Client: The target is a bacterial tRNA-binding domain-containing protein.

Target sequence: MRLERLPAGANLPVMENKMPVYAMKVTEKNAHEKTDQLFIYTFESSAHGARTIVANLSNTYEVGDVAGIAVEGTVLPGLVIKPRKVFGIHSDGMAMGKVDVPPDTDLTEHFNADRKPRPFKVTIEVTVEAPYAEDAEKIGAKAIGKGKGAVVSSVEA

Starting minibinder: QHFLEGELKMRFKKNKDGTATFDIVGIDKKTGKELTLKEYFKGNPELAKKVEEKVNFYKNKAKGTNIFEAQYIAFQAIEEIEELIEAQ

Here is the predicted structure of the unmutated complex.
């Protein structure tokens, strides 16, 4: 007897995460070969190996410094970190300033990069037709519940 | 005419409140003179306009950010400008 195995519903892998910002140590500092406005750094840690990070003169480091490194997948307010090519050199993350902790320290919460939910007051505006204002409020609330309206603001509560 | 091998330069300013701003200008490789983006891309006015729009978009995105974030946003702008140049 042969069982026909149709495609099963996929198990979603447990994903991701985990330490989008961690401490790493500068092991190498080189001039950028095409511009004097950038340095190329090697940052290392035992758990995460080596990364090449490009940074400008307002964000400089020396060999032996330890810095917070935001890696691919880090979401900061208004930023998504991914590998970038800057004047011909790949930069594999963002250096977020010197820190006074050992390499491999998880800095995600320190830099507010953990993406924990926080409460926000969201104001949505919708226009409805109704014979009286109190009918409009009920009709409007139902419309918002169905996904209608335009977001006017969101403010942390 | 257009300087294919010229240099774009990022300029950063750190404000007293800890926020930062940036601008992007051209450098004439032969003279070292700073050029506006219009001057730097003068041989291709359509590219110059696209680059100026890109720079303005990212300058607005960087408003209120600190120096680390502003630097990263400027890198994003440079990457996209280089893609525009390569698409020519």
């Amino acid at each position: 007897m042969r069982l026909e195995r149709l495609p099963a519903g996929a198990n979603l892998p447990v994903m991701e995460n985990k330490m989008p910002v961690y401490a790493m140590k500068v092991t190498e500092k080189n001039a950028h070969e095409k511009t004097d406005q950038l340095f190329i750094y090697t940052f290392e840690s035992s758990a995460h190996g080596a990364r090449t990070i490009v940074a400008n003169l307002s964000n400089t480091y020396e060999v032996g410094d330890v810095a917070g490194i935001a890696v691919e997948g880090t979401v900061l307010p208004g930023l998504v970190i991914k590998p970038r090519k800057v004047f011909g050199i790949h930069s594999d993350g963002m250096a977020m300033g010197k820190v006074d902790v050992p390499p491999d320290t998880d800095l995600t919460e320190h830099f507010n990069a953990d993406r924990k939910p926080r409460p926000f007051k969201v104001t949505i505006e919708v226009t409805v037709e109704a014979p009286y204002a109190e009918d409009a409020e009920k009709i409007g609330a139902k419309a918002i519940g169905k996904g209608k309206g335009a977001v006017v603001s969101s403010v942390e509560a | 005419q257009h300087f294919l091998e010229g240099e774009l330069k990022m300029r950063f300013k750190k404000n007293k409140d800890g926020t930062a701003t940036f601008d992007i200008v051209g450098i004439d490789k032969k003279t070292g003179k700073e050029l506006t983006l219009k001057e730097y891309f003068k041989g291709n006015p359509e590219l110059a306009k696209k680059v100026e729009e890109k720079v303005n978009f990212y300058k607005n995105k960087a408003k209120g950010t600190n120096i680390f974030e502003a630097q990263y946003i400027a890198f994003q702008a440079i990457e996209e400008i280089e893609e525009l140049i390569e698409a020519q």

Consultant: All structures and binding changes discussed here are computed, not measured.

Client: What does E69K do?

Consultant: Glu69, on the binder's third helix, rests against target Leu79. The mutation is predicted to be neutral, so the starting design remains our template. Lysine keeps that contact and adds a hydrogen bond to the backbone of target Pro77, apparently for little return.

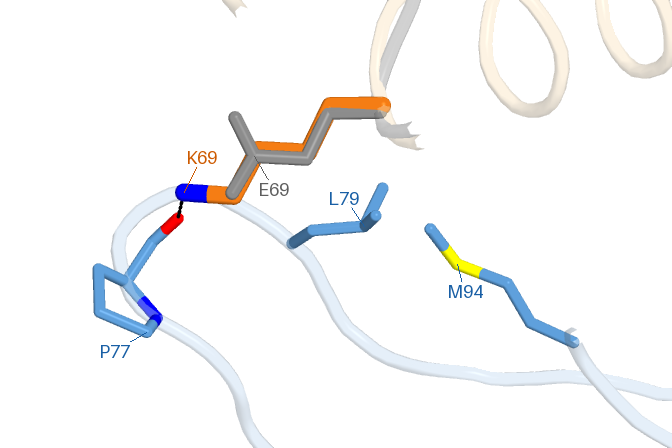
E69K near target Pro77, Leu79 and Met94, with the old side chain gray, the new one orange and target residues blue. The close-ups each come from a single predicted structure, whose polar contacts are dashed; the text counts only contacts that most of the models share.

Client: And E69K together with M10L and Q71E?

Consultant: Met10, on the binder's first strand, touches target Leu38 and makes a backbone hydrogen bond with Gln37. Gln71, on the third helix, packs against target Ala55 and hydrogen-bonds to Asn56 and Asn59. This variant comes out ahead in the prediction and becomes the template. Leu10 reaches target Phe87, while Glu71 hydrogen-bonds to the target backbone from Asn56 through Ser58. A carboxylate accepts hydrogen bonds well, which may help, but no single mutation can take the credit.

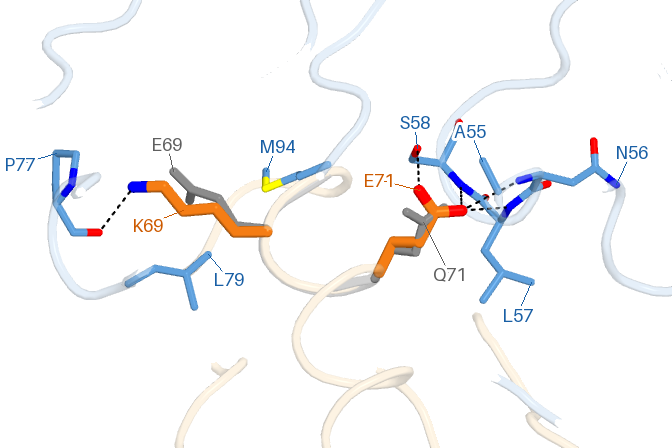
Q71E and E69K with target Ala55 through Ser58, Pro77 and Leu79.

Client: How about L10I?

Consultant: Leu10 contacts target Phe87 and has the backbone bond with Gln37. The change is predicted to be deleterious. Isoleucine keeps Phe87 but loses the bond, and binder Phe12 and Lys14 lose contacts too. Branching next to the backbone may shift the strand.

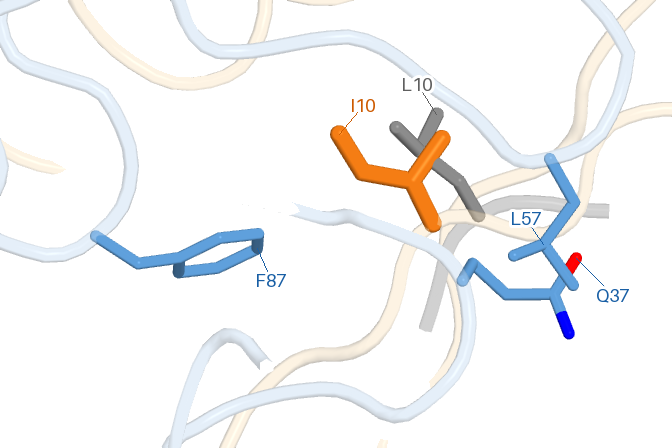
L10I beside target Gln37, Leu57 and Phe87.

Client: What about K9T with K13E?

Consultant: Both are on the first strand, where Lys9 grazes target Gln37 and Lys13 has no stable contact. The pair is predicted to be beneficial, and both join the template. Thr9 hydrogen-bonds to target Thr35, while Glu13 only brushes Ser58. Binder Leu8 gains contact with target Phe87, though Leu10 loses its backbone bond. The new hydroxyl is a plausible contributor, but its effect isn't separated from Glu13's.

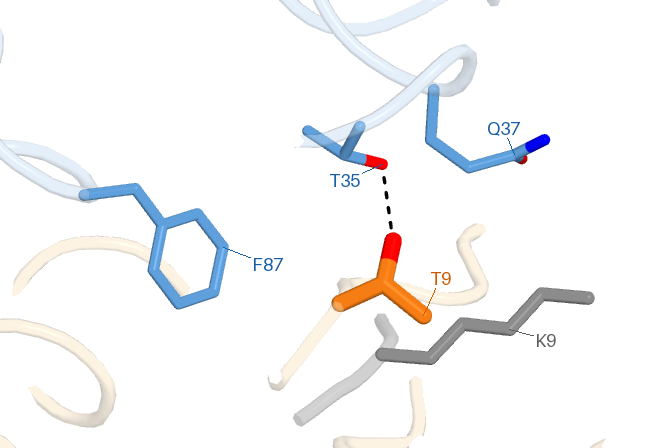
K9T near target Thr35, Gln37 and Phe87.

Client: Suppose we combine T9I, K14E and F68I?

Consultant: Thr9 has that bond to target Thr35, and Lys14 skims Ser58. Phe68, on the third helix, lies against target Asn59, Met96 and Gly97. The variant comes out far behind in the prediction. Ile9 loses the bond, Glu14 has no lasting contact, and Ile68 trades target Gly97 for Met94. Losing either the hydroxyl or the flat ring could be costly.

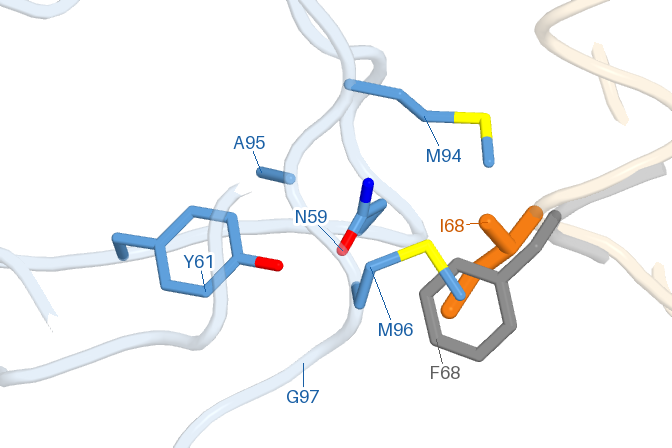
F68I among target Asn59, Tyr61 and Met94 through Gly97.

Client: And F68L with E82Y?

Consultant: Phe68 covers the same patch, while Glu82, farther along the helix, touches target Phe87 and hydrogen-bonds to its backbone. Together they are predicted to be strongly deleterious. Leu68 also exchanges target Gly97 for Met94, and Tyr82 keeps the packing without the bond. A broad ring may cover glycine's exposed backbone better than leucine does, though Tyr82 could share the blame.

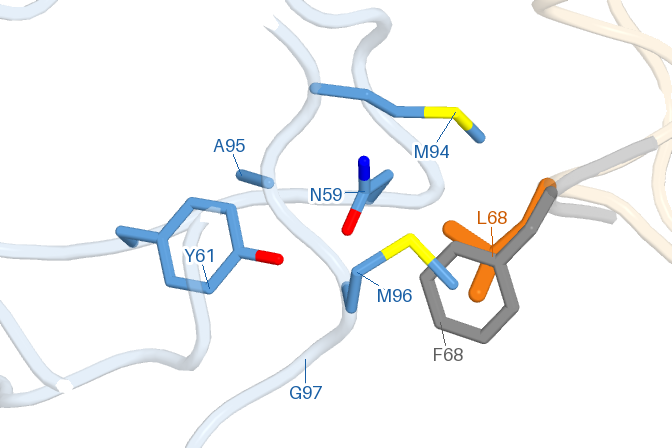
F68L facing target Asn59, Met94, Met96 and Gly97.

Client: Does G43A matter?

Consultant: Gly43 sits in a binder loop with no persistent target contact. The prediction is neutral, and the template keeps glycine. Alanine doesn't engage the target either, which probably explains the indifference.

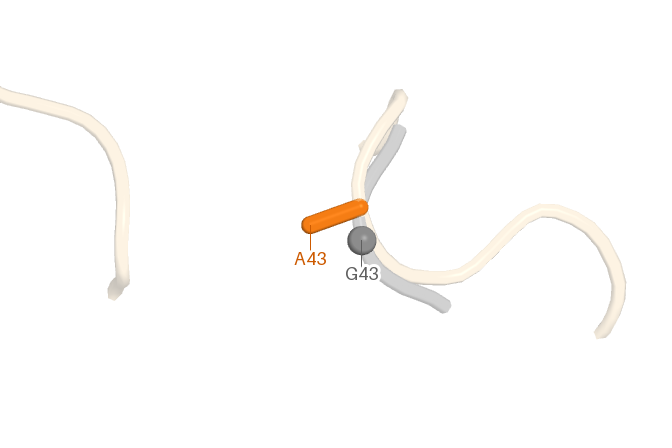
G43A, with no target residue close enough to draw.

Client: What happens with F75V?

Consultant: Phe75 projects from the third helix onto target Leu38, Val54, Ala55 and Val86. Valine falls far behind in the prediction. Of those four it retains only Val86, while picking up target Arg84. It seems too short to fill this hydrophobic patch, and it is also a poorer helix former. As a lone mutation, this is direct evidence that the position matters.

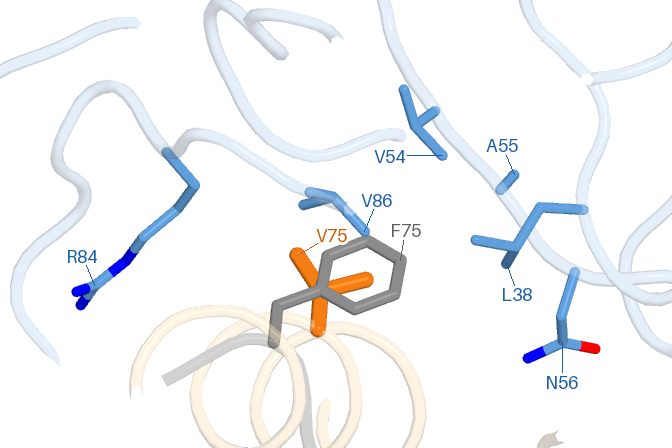
F75V with target Leu38, Val54, Ala55, Arg84 and Val86.

Client: What of L8F plus K69P?

Consultant: Leu8 leans on target Phe87, and Lys69 on target Leu79. This combination is predicted to be deleterious. Phe8 still meets Phe87, but Pro69 has no steady contact. Proline can also disturb a helix, making it a reasonable suspect, although the two effects aren't separated.

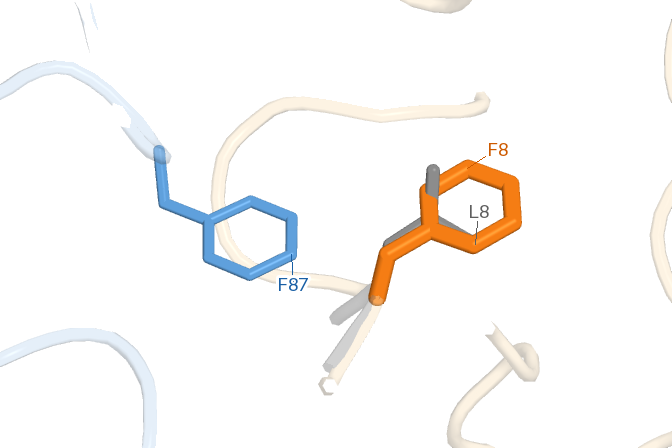
L8F next to target Phe87.

Client: And Y40F?

Consultant: Tyr40, on the binder's first helix, makes no consistent contact with the target. The mutation comes out ahead in the prediction and enters the template. Phe40 makes none either, so the contacts don't explain the gain. Removing the hydroxyl might suit the binder's own packing.

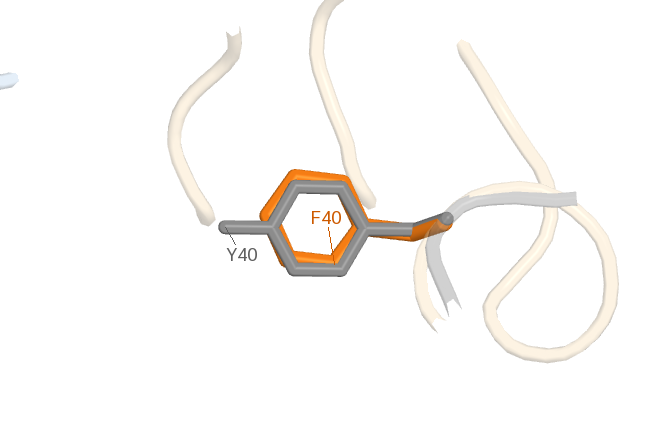
Y40F, with no target residue near enough to show.

Client: How do E7K, L10D and F68H fare together?

Consultant: Glu7 touches target Lys34, Leu10 now only skirts residues including Leu38 and Phe87, and Phe68 covers Asn59, Met96 and Gly97. The set is predicted to be highly deleterious. Lys7 puts a positive charge beside target Lys34, Asp10 brings a carboxylate near hydrophobic side chains, and His68 loses target Gly97. Any of these might hurt.

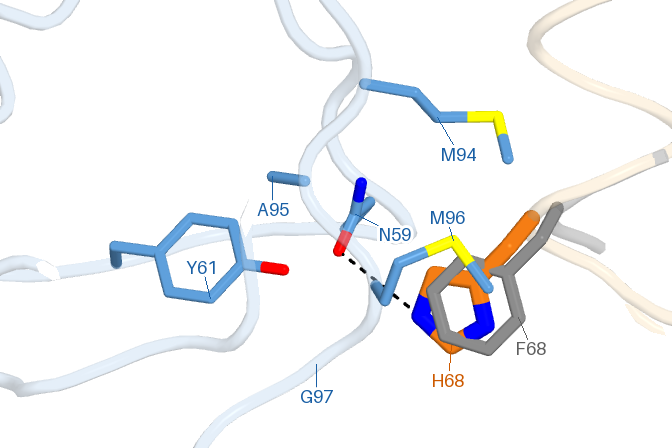
F68H beside target Asn59, Tyr61, Met96 and Gly97.

Client: What about E86A?

Consultant: Glu86, near the end of the third helix, makes only glancing contact with target Lys85. Alanine comes out behind in the prediction. Even that contact disappears, and the loss of a loose attraction between opposite charges may be the reason.

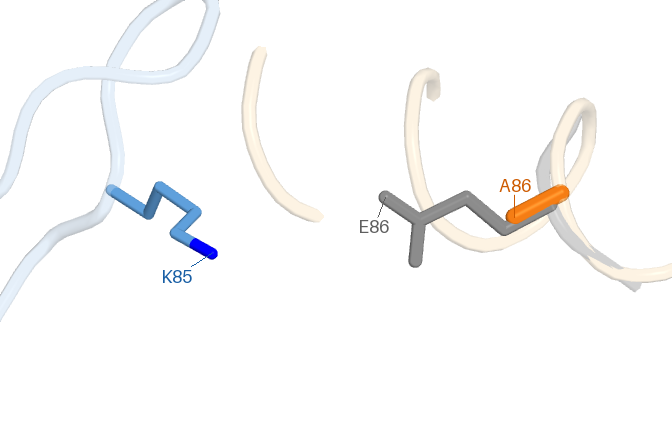
E86A near target Lys85.

Client: And T9G?

Consultant: Thr9 supplies the hydrogen bond to target Thr35. Glycine is predicted to be severely deleterious. The bond is gone, leaving a faint touch on target Phe87. Glycine may also loosen the strand, so the hydroxyl needn't be the whole story.

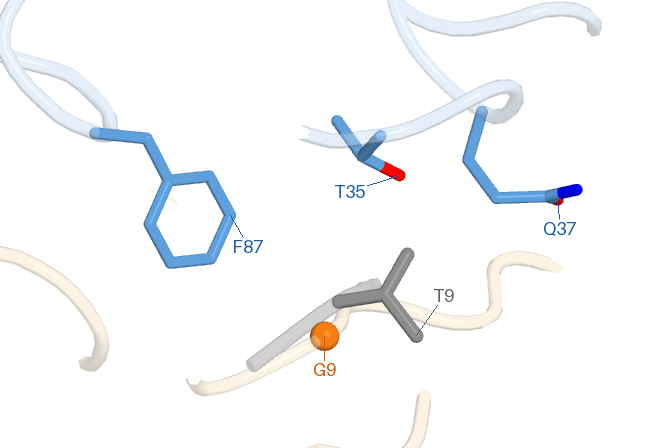
T9G with target Thr35, Gln37 and Phe87.

Client: What if L8Y accompanies E71M?

Consultant: Leu8 contacts target Phe87. Glu71 now packs against target Ala55 and hydrogen-bonds to Asn56, including its backbone, and to Asn59. The prediction puts this variant far behind. Tyr8 keeps Phe87, but Met71 merely rests on Asn56, and binder Phe75 loses target Ala55. The missing hydrogen bonds are a likely cause, though a ring at position 8 was also present in an earlier setback.

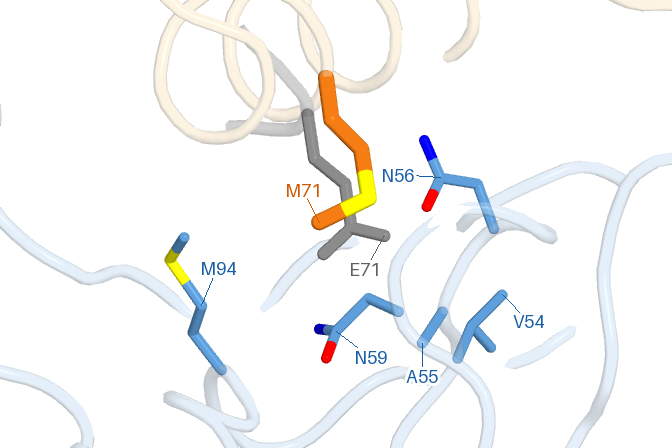
E71M among target Val54, Ala55, Asn56 and Asn59.

Client: How does L10F do with K14R?

Consultant: Leu10 makes only light contacts, as does Lys14 with target Ser58. The two are predicted to be deleterious, even though Phe10 packs against target Gln37, Leu38 and Asn56. Arg14 stays marginal. The contacts offer no clear explanation, but they show that extra packing need not improve a prediction.

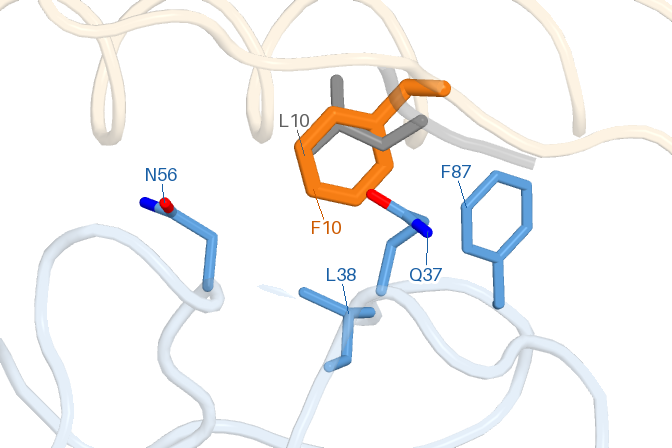
L10F against target Gln37, Leu38, Asn56 and Phe87.

Client: And K69Q, E71Q and F75L?

Consultant: Lys69 touches target Gly78 and Leu79, Glu71 bonds to the two target asparagines, and Phe75 fills its hydrophobic patch. This variant comes out a long way behind in the prediction. Gln69 trades target Gly78 for Met94, Gln71 keeps only the hydrogen bond to the Asn56 backbone, and Leu75 no longer reaches Ala55. Fewer hydrogen bonds and a less complete fit may both contribute.

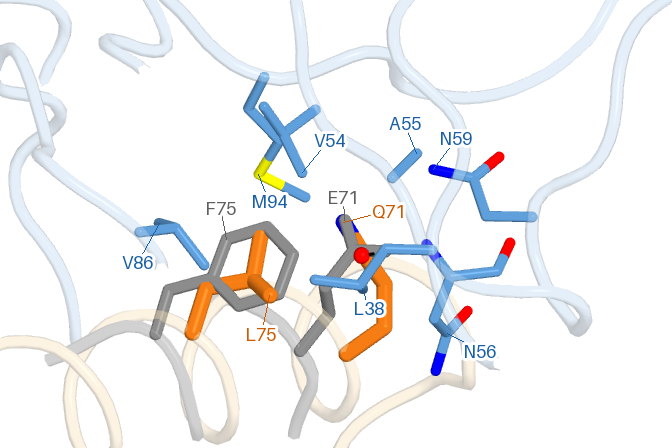
E71Q and F75L with target Leu38, Val54 through Asn56, Asn59 and Val86.

Client: What about E71L with E82Q?

Consultant: Glu71 hydrogen-bonds to target Asn56 and Asn59, and Glu82 to the backbone of target Phe87. Replacing both is predicted to be strongly deleterious. The modelled complex is too uncertain for its contacts to be read. Leucine's side chain cannot hydrogen-bond, which may matter, but Glu82 changes too.

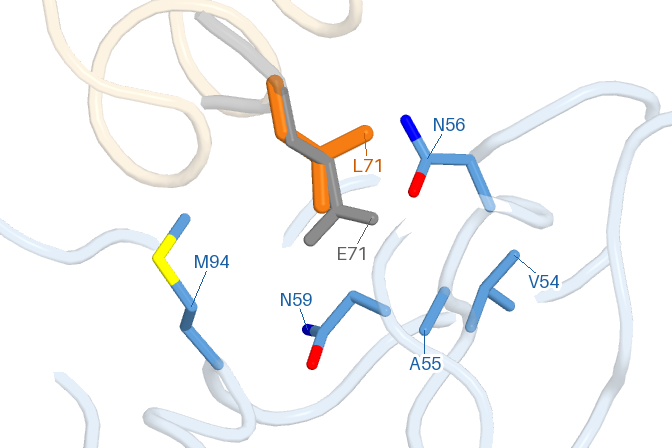
E71L near target Val54, Ala55, Asn56 and Asn59.

Client: Which design is best overall?

Consultant: The template carrying K9T, M10L, K13E, Y40F, E69K and Q71E. It comes out far ahead of the start in the prediction, with a confidently modelled interface.

Final sequence: QHFLEGELTLRFEKNKDGTATFDIVGIDKKTGKELTLKEFFKGNPELAKKVEEKVNFYKNKAKGTNIFKAEYIAFQAIEEIEELIEAQ

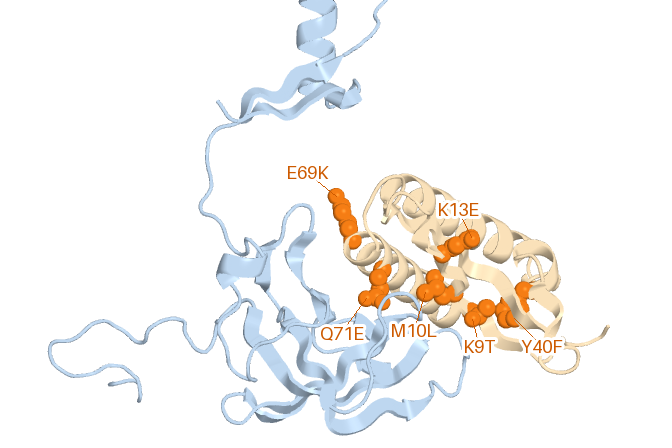
The final complex, with the target pale blue, the binder pale orange and side chains that differ from the start as orange spheres.

Client: So what does this target want from a binder?

Consultant: The predictions favor a helix combining aromatic packing with polar anchors. Phe75 fills the patch at target Leu38, Val54, Ala55 and Val86, and Phe68 covers Met96 and Gly97. Glu71 hydrogen-bonds to target Asn56 and Asn59, and Glu82 to Phe87. The evidence is firmest for Phe75, since positions 68, 71 and 82 only change alongside other mutations.

Binder Tyr72 packs against target Leu79 through Ile81 and Met94, Ile78 meets Val86 and Phe87, and Glu79 forms a salt bridge with Arg84, though no variant tests these three.

On the strand, the predictions favor threonine at 9, facing target Thr35, and leucines at 8 and 10. Elsewhere they prefer phenylalanine at 40 and glutamate at 86. They argue against shrinking Phe68 or Phe75, putting hydrophobic side chains at 71, and placing glycine at 9 or isoleucine at 10.